Substitutions in a minibinder against cobalt chelatase CbiK

The target was cobalt chelatase (CbiK), with this sequence: MKKEDAVLVVSFGTSYNDSRKKTIEAIEKTIAGHFHDYEFHRAFTSRVIIQILEKRDSIAVDGVSEAMERLFNQGIKRVLIQPTHVMSGEEFDAMMEEMRPYEAAFEAVAVGAPLLTSEADYERLVRILAEDTKEFDAEGTEIILMGHGTEHSANEVYVRLAEEFKKQGYSRYHVGTVEAVPSLEDMKREVDRTGAHRVVLQPLMIVAGDHANNDMAGDEEGSWKSVFQSAGYDVVCRLKGLGELEGIRESFLEHAKMAVRSLTLK

The starting binder had 71 residues: MSLEEMDKEIPEDLQKLFVDFFLEFEKQAKEKGGTSTPEAKELFKELAKFFGFDPKQLEFGKKMMLFNFGN

Modelled complex:
């Protein structure tokens, strides 16, 4: 029978094959596995990354507009869109702008939330991360999560996540950003006050890419690793993207499941 | 202007220029020990000059390098 429902998973994208497989594709597989009766499709929002993949690897990936057009031409009537973004920031806004012209072409379009949207999302993320890092949550050790940071108002998610860690009684967790606040300087100030001798650094990013390998874990003077080592700390770097965690992939699935309810009620 | 907004607004011909730039950068940087070394940062500057980037294009190039490796 011809499918009339589709699930479209949308990411900014990455040109790094191993990272893409461990994170973005793993999320896609989790969502597609649940929505097995839906037509599955993926899209990337980065036109440059799409072209890199085509030219270097002969891998074809639709942009959002191309994906919506393809689904319409296949006879799809209802589209469930799940982004793989951490927050409702610049990436999410760009996706929404690109898909907007196509909303009227379908009987219904539903959009799942980014990872950190509701209070329940913060509560869940803290539990997932605390479990993932529990071997390090001990006296003398502080755990720092490093996000991208953004000039977009969504940057407030980092402070709210830090507050949720404290609310749940996880006092050794700190949340900082590469490009915004809280900064590395803020992180060092926070950790210095604890009297700890050991710092664990882990990315707060779907993909543990070059930021994690260089800005966080690099050997250069300005890396987070180097700054804390120079201050006398023992430093552990965990090069593990959020998308590698089953709980994170399940969180995106739950957002898709919540969104599909509005699709099927119409 | 955000990376996503810049990426969306780039004309098709310029998109191809950036693709060529990034592929060449990746190739040469790996030969010199990786894409995030001091040598790679100098390589980025040399290649951006060779490709004739204006200030707006340089801003995009820097943001895409940072974001793409951090994904």
């Amino acid at each position: 029978m011809k499918k009339e429902d589709a699930v479209l998973v949308v990411s900014f994208g990455t040109s790094y094959n191993d990272s893409r497989k461990k994170t973005i594709e793993a999320i896609e597989k989790t969502i597609a596995g649940h929505f097995h009766d839906y037509e599955f499709h993926r899209a990337f929002t980065s036109r440059v990354i799409i072209q890199i993949l085509e030219k270097r690897d002969s891998i074809a990936v639709d942009g959002v507009s191309e994906a919506m057009e393809r689904l319409f031409n296949q006879g799809i009537k209802r589209v469930l869109i799940q982004p793989t973004h951490v927050m409702s920031g610049e990436e999410f806004d760009a996706m929404m702008e690109e898909m907007r012209p196509y909303e009227a072409a379908f009987e219904a379009v539903a959009v799942g939330a980014p990872l950190l949207t509701s209070e329940a999302d913060y509560e869940r993320l803290v539990r997932i991360l605390a479990e993932d890092t529990k071997e390090f949550d001990a006296e003398g050790t502080e755990i720092i999560l490093m996000g991208h940071g953004t000039e977009h108002s969504a940057n407030e998610v980092y402070v709210r996540l830090a507050e949720e860690f404290k609310k749940q009684g996880y006092s050794r967790y700190h949340v900082g950003t590469v490009e915004a606040v809280p900064s590395l300087e803020d992180m060092k100030r926070e950790v210095d006050r604890t009297g700890a001798h050991r710092v664990v650094l882990q990315p707060l990013m779907i993909v543990a890419g070059d930021h994690a390998n260089n800005d966080m874990a690099g050997d250069e003077e300005g890396s987070w690793k180097s700054v804390f080592q120079s201050a006398g700390y023992d430093v552990v770097c965990r090069l593990k993207g959020l998308g590698e965690l089953e709980g994170i992939r399940e969180s995106f699935l739950e957002h898709a499941k919540m969104a599909v309810r509005s699709l099927t009620l119409k | 202007m955000s990376l996503e907004e810049m990426d969306k607004e780039i004309p098709e011909d310029l998109q191809k220029l950036f693709v060529d730039f990034f592929l060449e950068f990746e190739k040469q940087a790996k030969e010199k020990g990786g894409t995030s070394t001091p040598e790679a940062k100098e390589l980025f500057k040399e290649l951006a000059k060779f490709f004739g980037f204006d200030p707006k294009q340089l801003e995009f190039g820097k943001k895409m390098m940072l974001f793409n490796f951090g994904n």

Every structure and outcome described here was predicted by computation, and none was measured.

The first round changed binder lysine 41 to aspartate and asparagine 71 to glutamate, and the variant ranked lower than the starting design, which remained the incumbent. Lys41, in helix 3, had formed a salt bridge with target Glu220, while the terminal Asn71 had only grazed the target. The variant could not be placed reliably. Repulsion from Glu220 was a plausible cause, but the two substitutions were not separated.

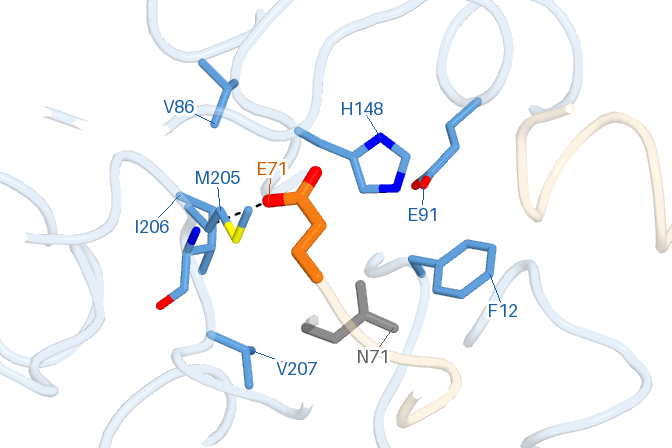
Asparagine 71 to glutamate, with the old side chain in gray, the new one in orange, and target residues including Phe12, Glu91 and His148 in blue. Only one of the repeated predictions is pictured each time, with dashes for its possible hydrogen bonds; the description keeps to bonds found in a majority of the models.

Serine 36 to asparagine with phenylalanine 67 to tyrosine ranked higher, and both were carried forward. Position 36 gave up its hydrogen bond to target Asn214. In helix 4, Tyr67 still lay against target Phe12, but also reached Gly13, Thr14 and Val207 and hydrogen-bonded to the Gly13 backbone. Adding a hydroxyl while keeping the ring seemed the likelier source of the gain, though it was not tested alone.

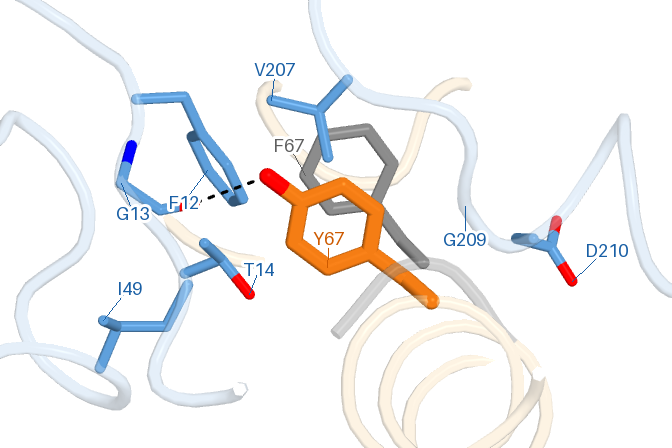
Phenylalanine 67 to tyrosine near target Phe12, Gly13, Thr14 and Val207, with the old binder overlaid on the new pose.

Round three paired aspartate 7 to asparagine with tyrosine 67 to lysine and ranked lower. Asp7, in helix 1, had touched target Phe12 and hydrogen-bonded to Ser46 and the Arg47 backbone; its replacement bonded only to the backbone of target Thr45 and Arg47. Lys67 stayed against target Phe12 but traded the Gly13 bond for a salt bridge with Glu91. The binder also shifted, making the loss hard to assign.

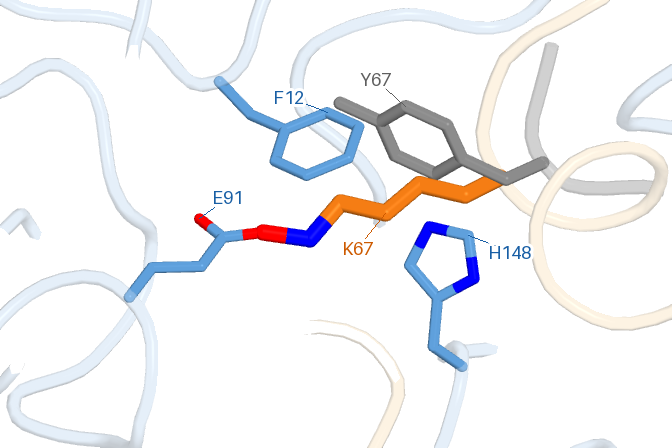
Tyrosine 67 to lysine near target Phe12, Glu91 and His148, with the old binder overlaid on the new pose.

Combining aspartate 7 to asparagine with phenylalanine 22 to methionine ranked lower than the incumbent. Asn7 bonded to the backbone of target Thr45 in place of the bonds to Ser46 and Arg47. In helix 2, Phe22 had covered target Val48 and Ile52, whereas methionine reached only Ile52, perhaps because a narrow, flexible chain covers less surface than a ring.

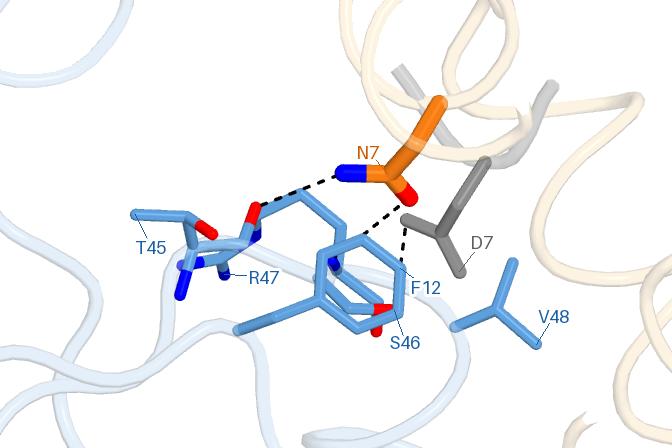
Aspartate 7 to asparagine beside target Thr45, Ser46 and Arg47.

On its own, aspartate 7 to glutamate ranked lower. Glu7 kept the hydrogen bonds to target Ser46 and the Arg47 backbone and added one to the Val48 backbone, but left Phe12. Binder Tyr67 also lost its packing against target Gly13 and Val207. With the charge unchanged, the extra length probably disturbed the fit.

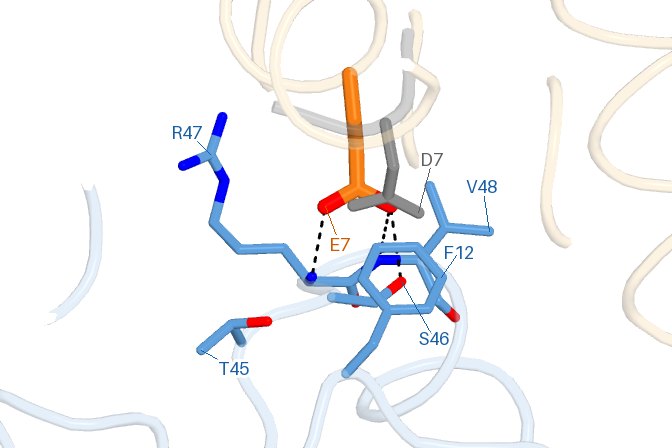
Aspartate 7 to glutamate beside target Phe12, Ser46, Arg47 and Val48.

In round six, aspartate 7 to histidine and phenylalanine 69 to leucine together ranked lower. His7 rested against target Ser46 with none of the aspartate's hydrogen bonds. Leu69 met target Tyr16 and Asp210, where the phenylalanine had made only glancing contacts elsewhere. The binder shifted and its Tyr67 lost the bond to target Gly13, so the new packing apparently did not repay the polar losses.

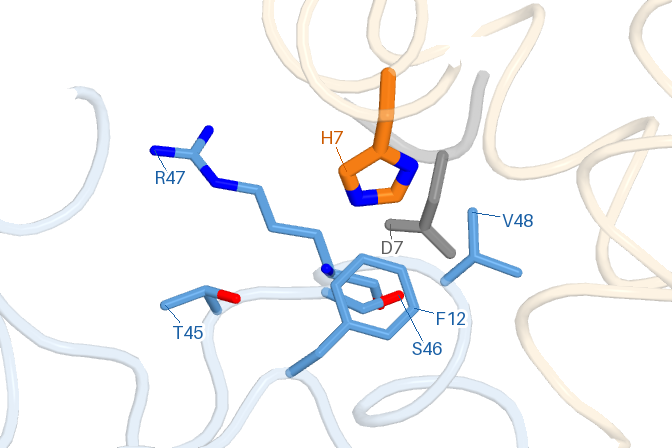
Aspartate 7 to histidine beside target Phe12, Ser46 and Arg47.

Phenylalanine 60 to tyrosine ranked higher and became part of the incumbent. This helix 4 residue had leaned on target Val48, and as tyrosine it only brushed it. Binder Gln15 picked up contact with Val48, while binder Asp7 lost its bond to the target Arg47 backbone. These contacts did not explain the gain.

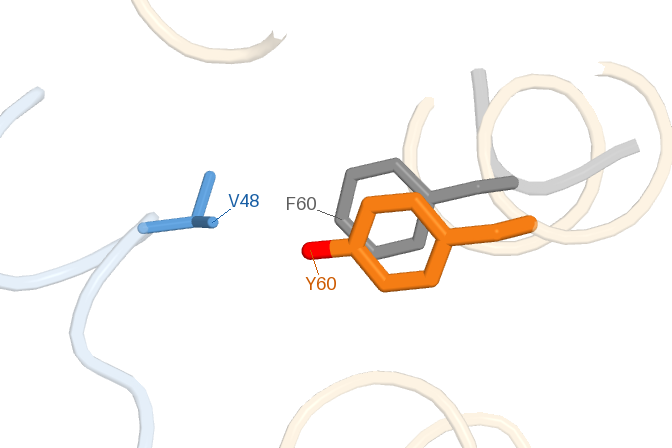
Phenylalanine 60 to tyrosine next to target Val48.

Changing phenylalanine 22 to leucine and leucine 23 to arginine gave a design that ranked far lower and had no dependable placement on the target. Phe22 had covered target Val48 and Ile52, and Leu23 had lain along target Lys55 and Arg56. A smaller side chain over the hydrophobic patch and a positive charge beside two basic residues could each have hurt.

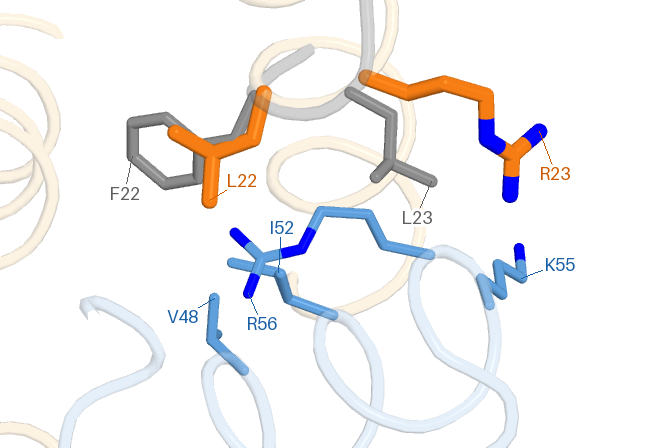
Phenylalanine 22 to leucine and leucine 23 to arginine, overlaid on the earlier pose near target Val48, Ile52, Lys55 and Arg56.

Round nine, glutamate 26 to phenylalanine, ranked far lower. Glu26, in helix 2, had formed a salt bridge with target Arg56, which an uncharged ring cannot do. No trustworthy complex emerged, but the drop from this single substitution suggested that the charge pair mattered.

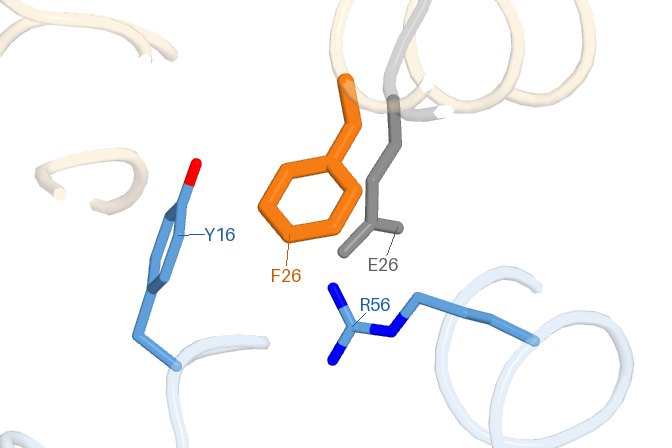
Glutamate 26 to phenylalanine near target Tyr16 and Arg56.

Aspartate 7 to asparagine, this time alone, ranked far lower. Asn7 again exchanged the hydrogen bond with target Ser46 for one to the Thr45 backbone, and lost contact with Phe12. Since the amide is about the size of the carboxylate, the site appeared to favor a charged hydrogen-bond acceptor.

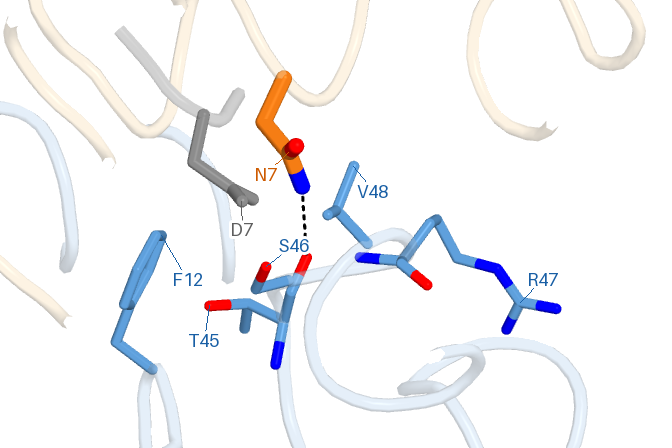
Aspartate 7 to asparagine among target Phe12, Thr45 and Ser46.

With asparagine 68 to threonine, the design ranked far lower. Asn68, in helix 4, had hydrogen-bonded to target Thr14 and to both the side chain and backbone of Ser15. Thr68 touched target Ile52 and bonded to Ser15 only through its own backbone. The shorter, branched side chain probably could not reproduce the amide's network.

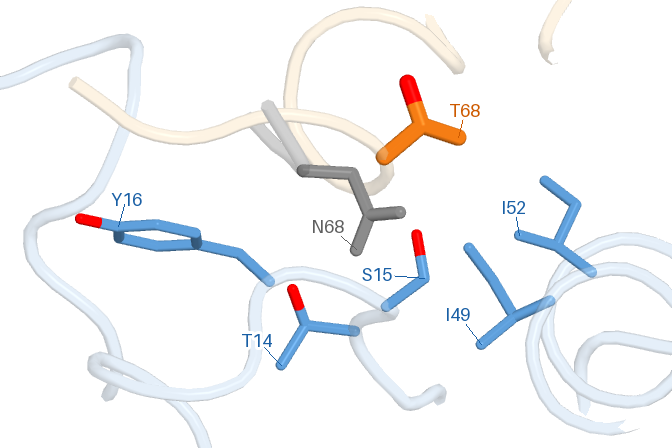
Asparagine 68 to threonine near target Thr14, Ser15 and Ile52.

Leucine 66 to glutamine ranked about level with the incumbent and was not kept. Leu66, in helix 4, had rested on target Asp210 and Asn214, whereas glutamine found no lasting partner. That side-chain packing therefore seemed to contribute little.

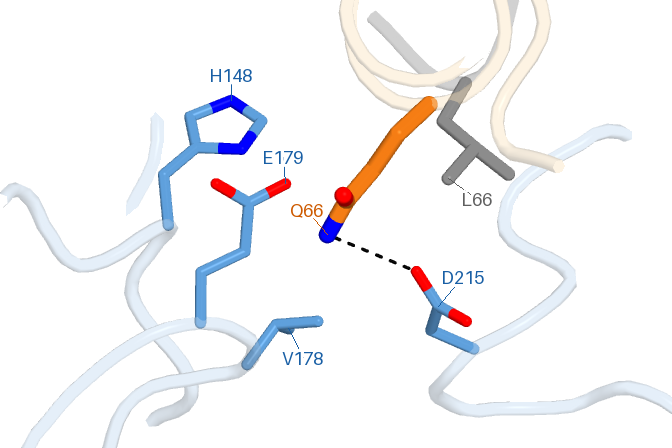
Leucine 66 to glutamine with target His148, Val178, Glu179 and Asp215, the old binder overlaid on the new pose.

Round thirteen brought glutamate 5 to isoleucine and threonine 35 to isoleucine, which ranked higher and gave a new incumbent. Glu5, in helix 1, had sat close to the like charge of target Glu90; Ile5 instead nestled against target Glu90 and Glu91. Binder Glu4 gained hydrogen bonds to target Thr45 and His85, and binder Asp7 regained its bond to the target Arg47 backbone. Loop position 35 had no consistent contact before or after, so relief of repulsion at position 5 was the likelier explanation, though it was not isolated.

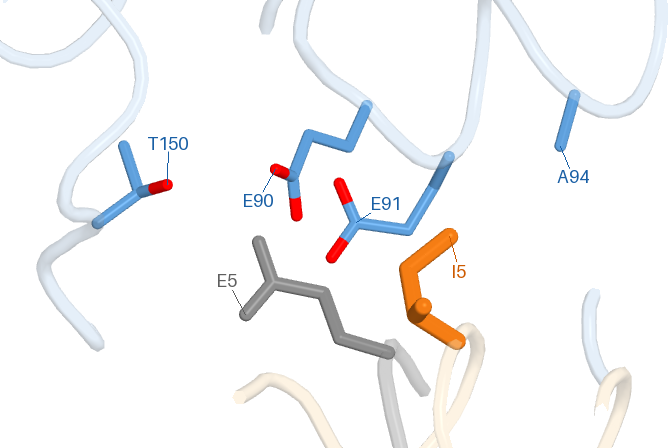
Glutamate 5 to isoleucine near target Glu90, Glu91 and Ala94.

Glutamate 4 to phenylalanine with glycine 70 to lysine ranked far lower. Phe4 touched more of the target, including Glu90 and Ala94, but could not make the hydrogen bonds to Thr45 and His85. Lys70, in the binder's tail, reached target Asn214. Broader packing may have been a poor exchange for those polar bonds, although losing the flexible glycine could also have contributed.

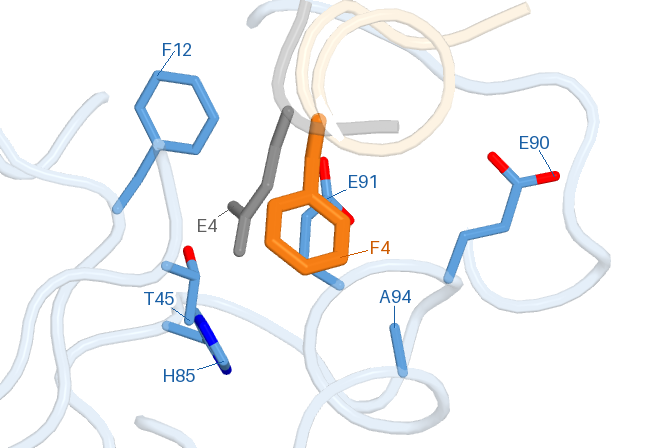
Glutamate 4 to phenylalanine among target Phe12, Thr45, His85 and Glu91.

A variant carrying serine 2 to tyrosine and tyrosine 67 to phenylalanine ranked far lower. Position 2 lost its hydrogen bond to target Glu91. Phe67 touched target Phe12 and His148 but gave up Gly13, Thr14 and Val207. This agreed with round two in pointing to the tyrosine hydroxyl, though again a second substitution came with it.

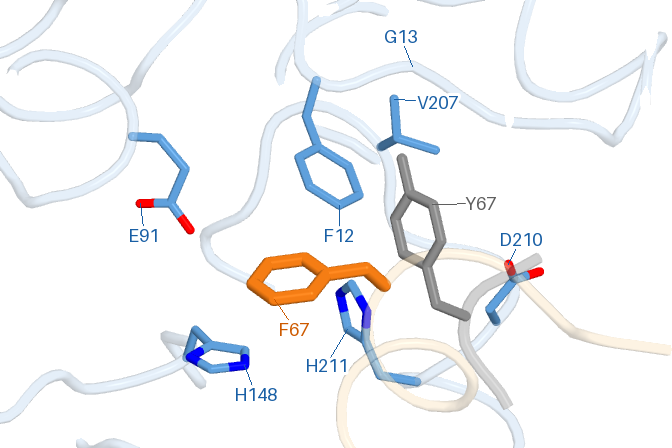
Tyrosine 67 to phenylalanine near target Phe12, Gly13, His148 and Val207.

In round sixteen, leucine 3 to phenylalanine plus aspartate 20 to serine ranked far lower. Phe3 met target Phe12 as the leucine had, while Ser20, in helix 2, lost the aspartate's salt bridge to target Lys55. Binder Glu4 and Asp7 each lost a hydrogen bond too. The missing charge, crowding by the larger ring, or both might have been responsible.

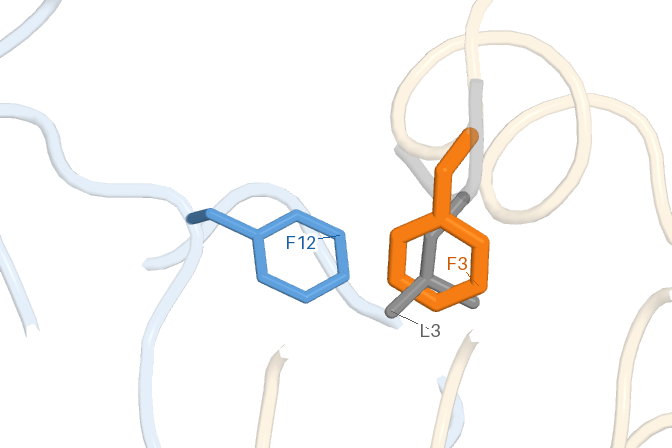
Leucine 3 to phenylalanine beside target Phe12.

Leucine 66 to glycine together with phenylalanine 69 to arginine ranked far lower. Gly66 kept a backbone hydrogen bond with target Asp210 but lost the one with His211 and the leucine's packing. Position 69 moved from target Ile52 to Tyr16. Since glutamine had been tolerated at 66, the cost more plausibly came from glycine loosening helix 4 or from the arginine.

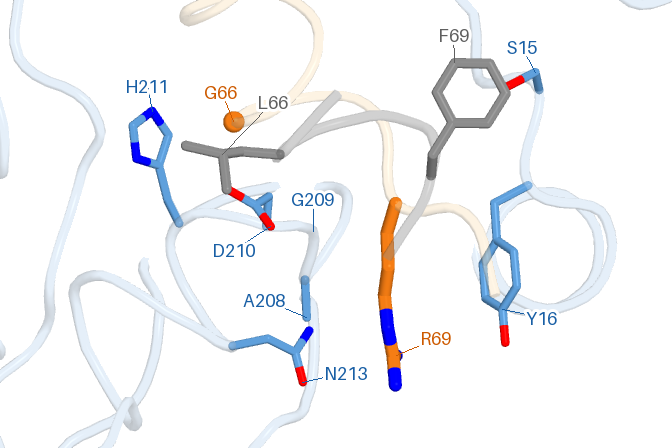
Leucine 66 to glycine and phenylalanine 69 to arginine near target Tyr16, Asp210 and His211.

The pair leucine 3 to methionine and isoleucine 5 to valine ranked far lower. Met3 still contacted target Phe12, but the shorter Val5 only skimmed target Glu90 and Ala94. The binder shifted, losing hydrogen bonds from its Ser2 to target Glu91 and from its Glu4 to target His85. Even conservative substitutions seemed able to unseat helix 1.

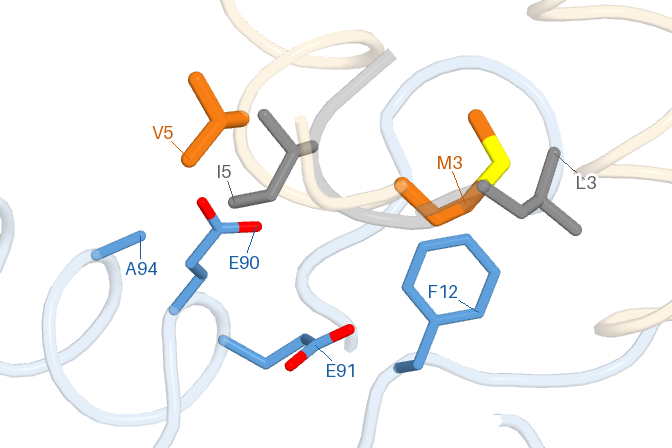
Isoleucine 5 to valine and leucine 3 to methionine near target Phe12, Glu90, Glu91 and Ala94.

The best design was the incumbent from round thirteen, which ranked far higher than the start and had a confidently predicted interface. It carried glutamate 5 to isoleucine, threonine 35 to isoleucine, serine 36 to asparagine, phenylalanine 60 to tyrosine and phenylalanine 67 to tyrosine.

Its sequence was: MSLEIMDKEIPEDLQKLFVDFFLEFEKQAKEKGGINTPEAKELFKELAKFFGFDPKQLEYGKKMMLYNFGN

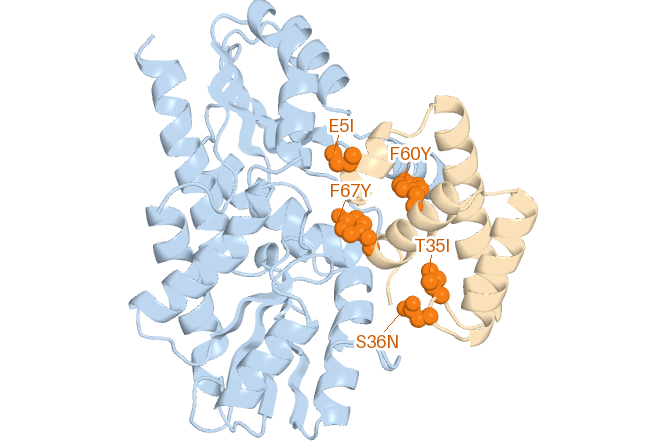
The whole final complex, with the target in pale blue, the binder in pale orange and the side chains that differ from the start as orange spheres.

Overall, the predictions favored a binder that surrounded target Phe12 with helices 1 and 4 and made well-matched hydrogen bonds nearby. In helix 1, that meant leucine at 3, glutamate at 4 for target Thr45 and His85, and isoleucine rather than an acid at 5, beside target Glu90. The firmest preference was aspartate at 7 for target Ser46, where both a longer acid and a neutral amide ranked lower. Helix 4 did best with tyrosine at 67 for the target Gly13 backbone, asparagine at 68 for target Thr14 and Ser15, and, for unclear reasons, tyrosine at 60.

Along helix 2, the favored designs kept hydrophobic Phe22 over target Val48 and Ile52, and Leu23 with acids at 20 and 26 against target Lys55 and Arg56. They also kept Lys41 in helix 3 opposite target Glu220. Of these, only position 26 was tested alone. The predictions argued against placing like charges together, removing these salt bridges, shrinking well-seated hydrophobic side chains, and trading specific hydrogen bonds for extra bulk.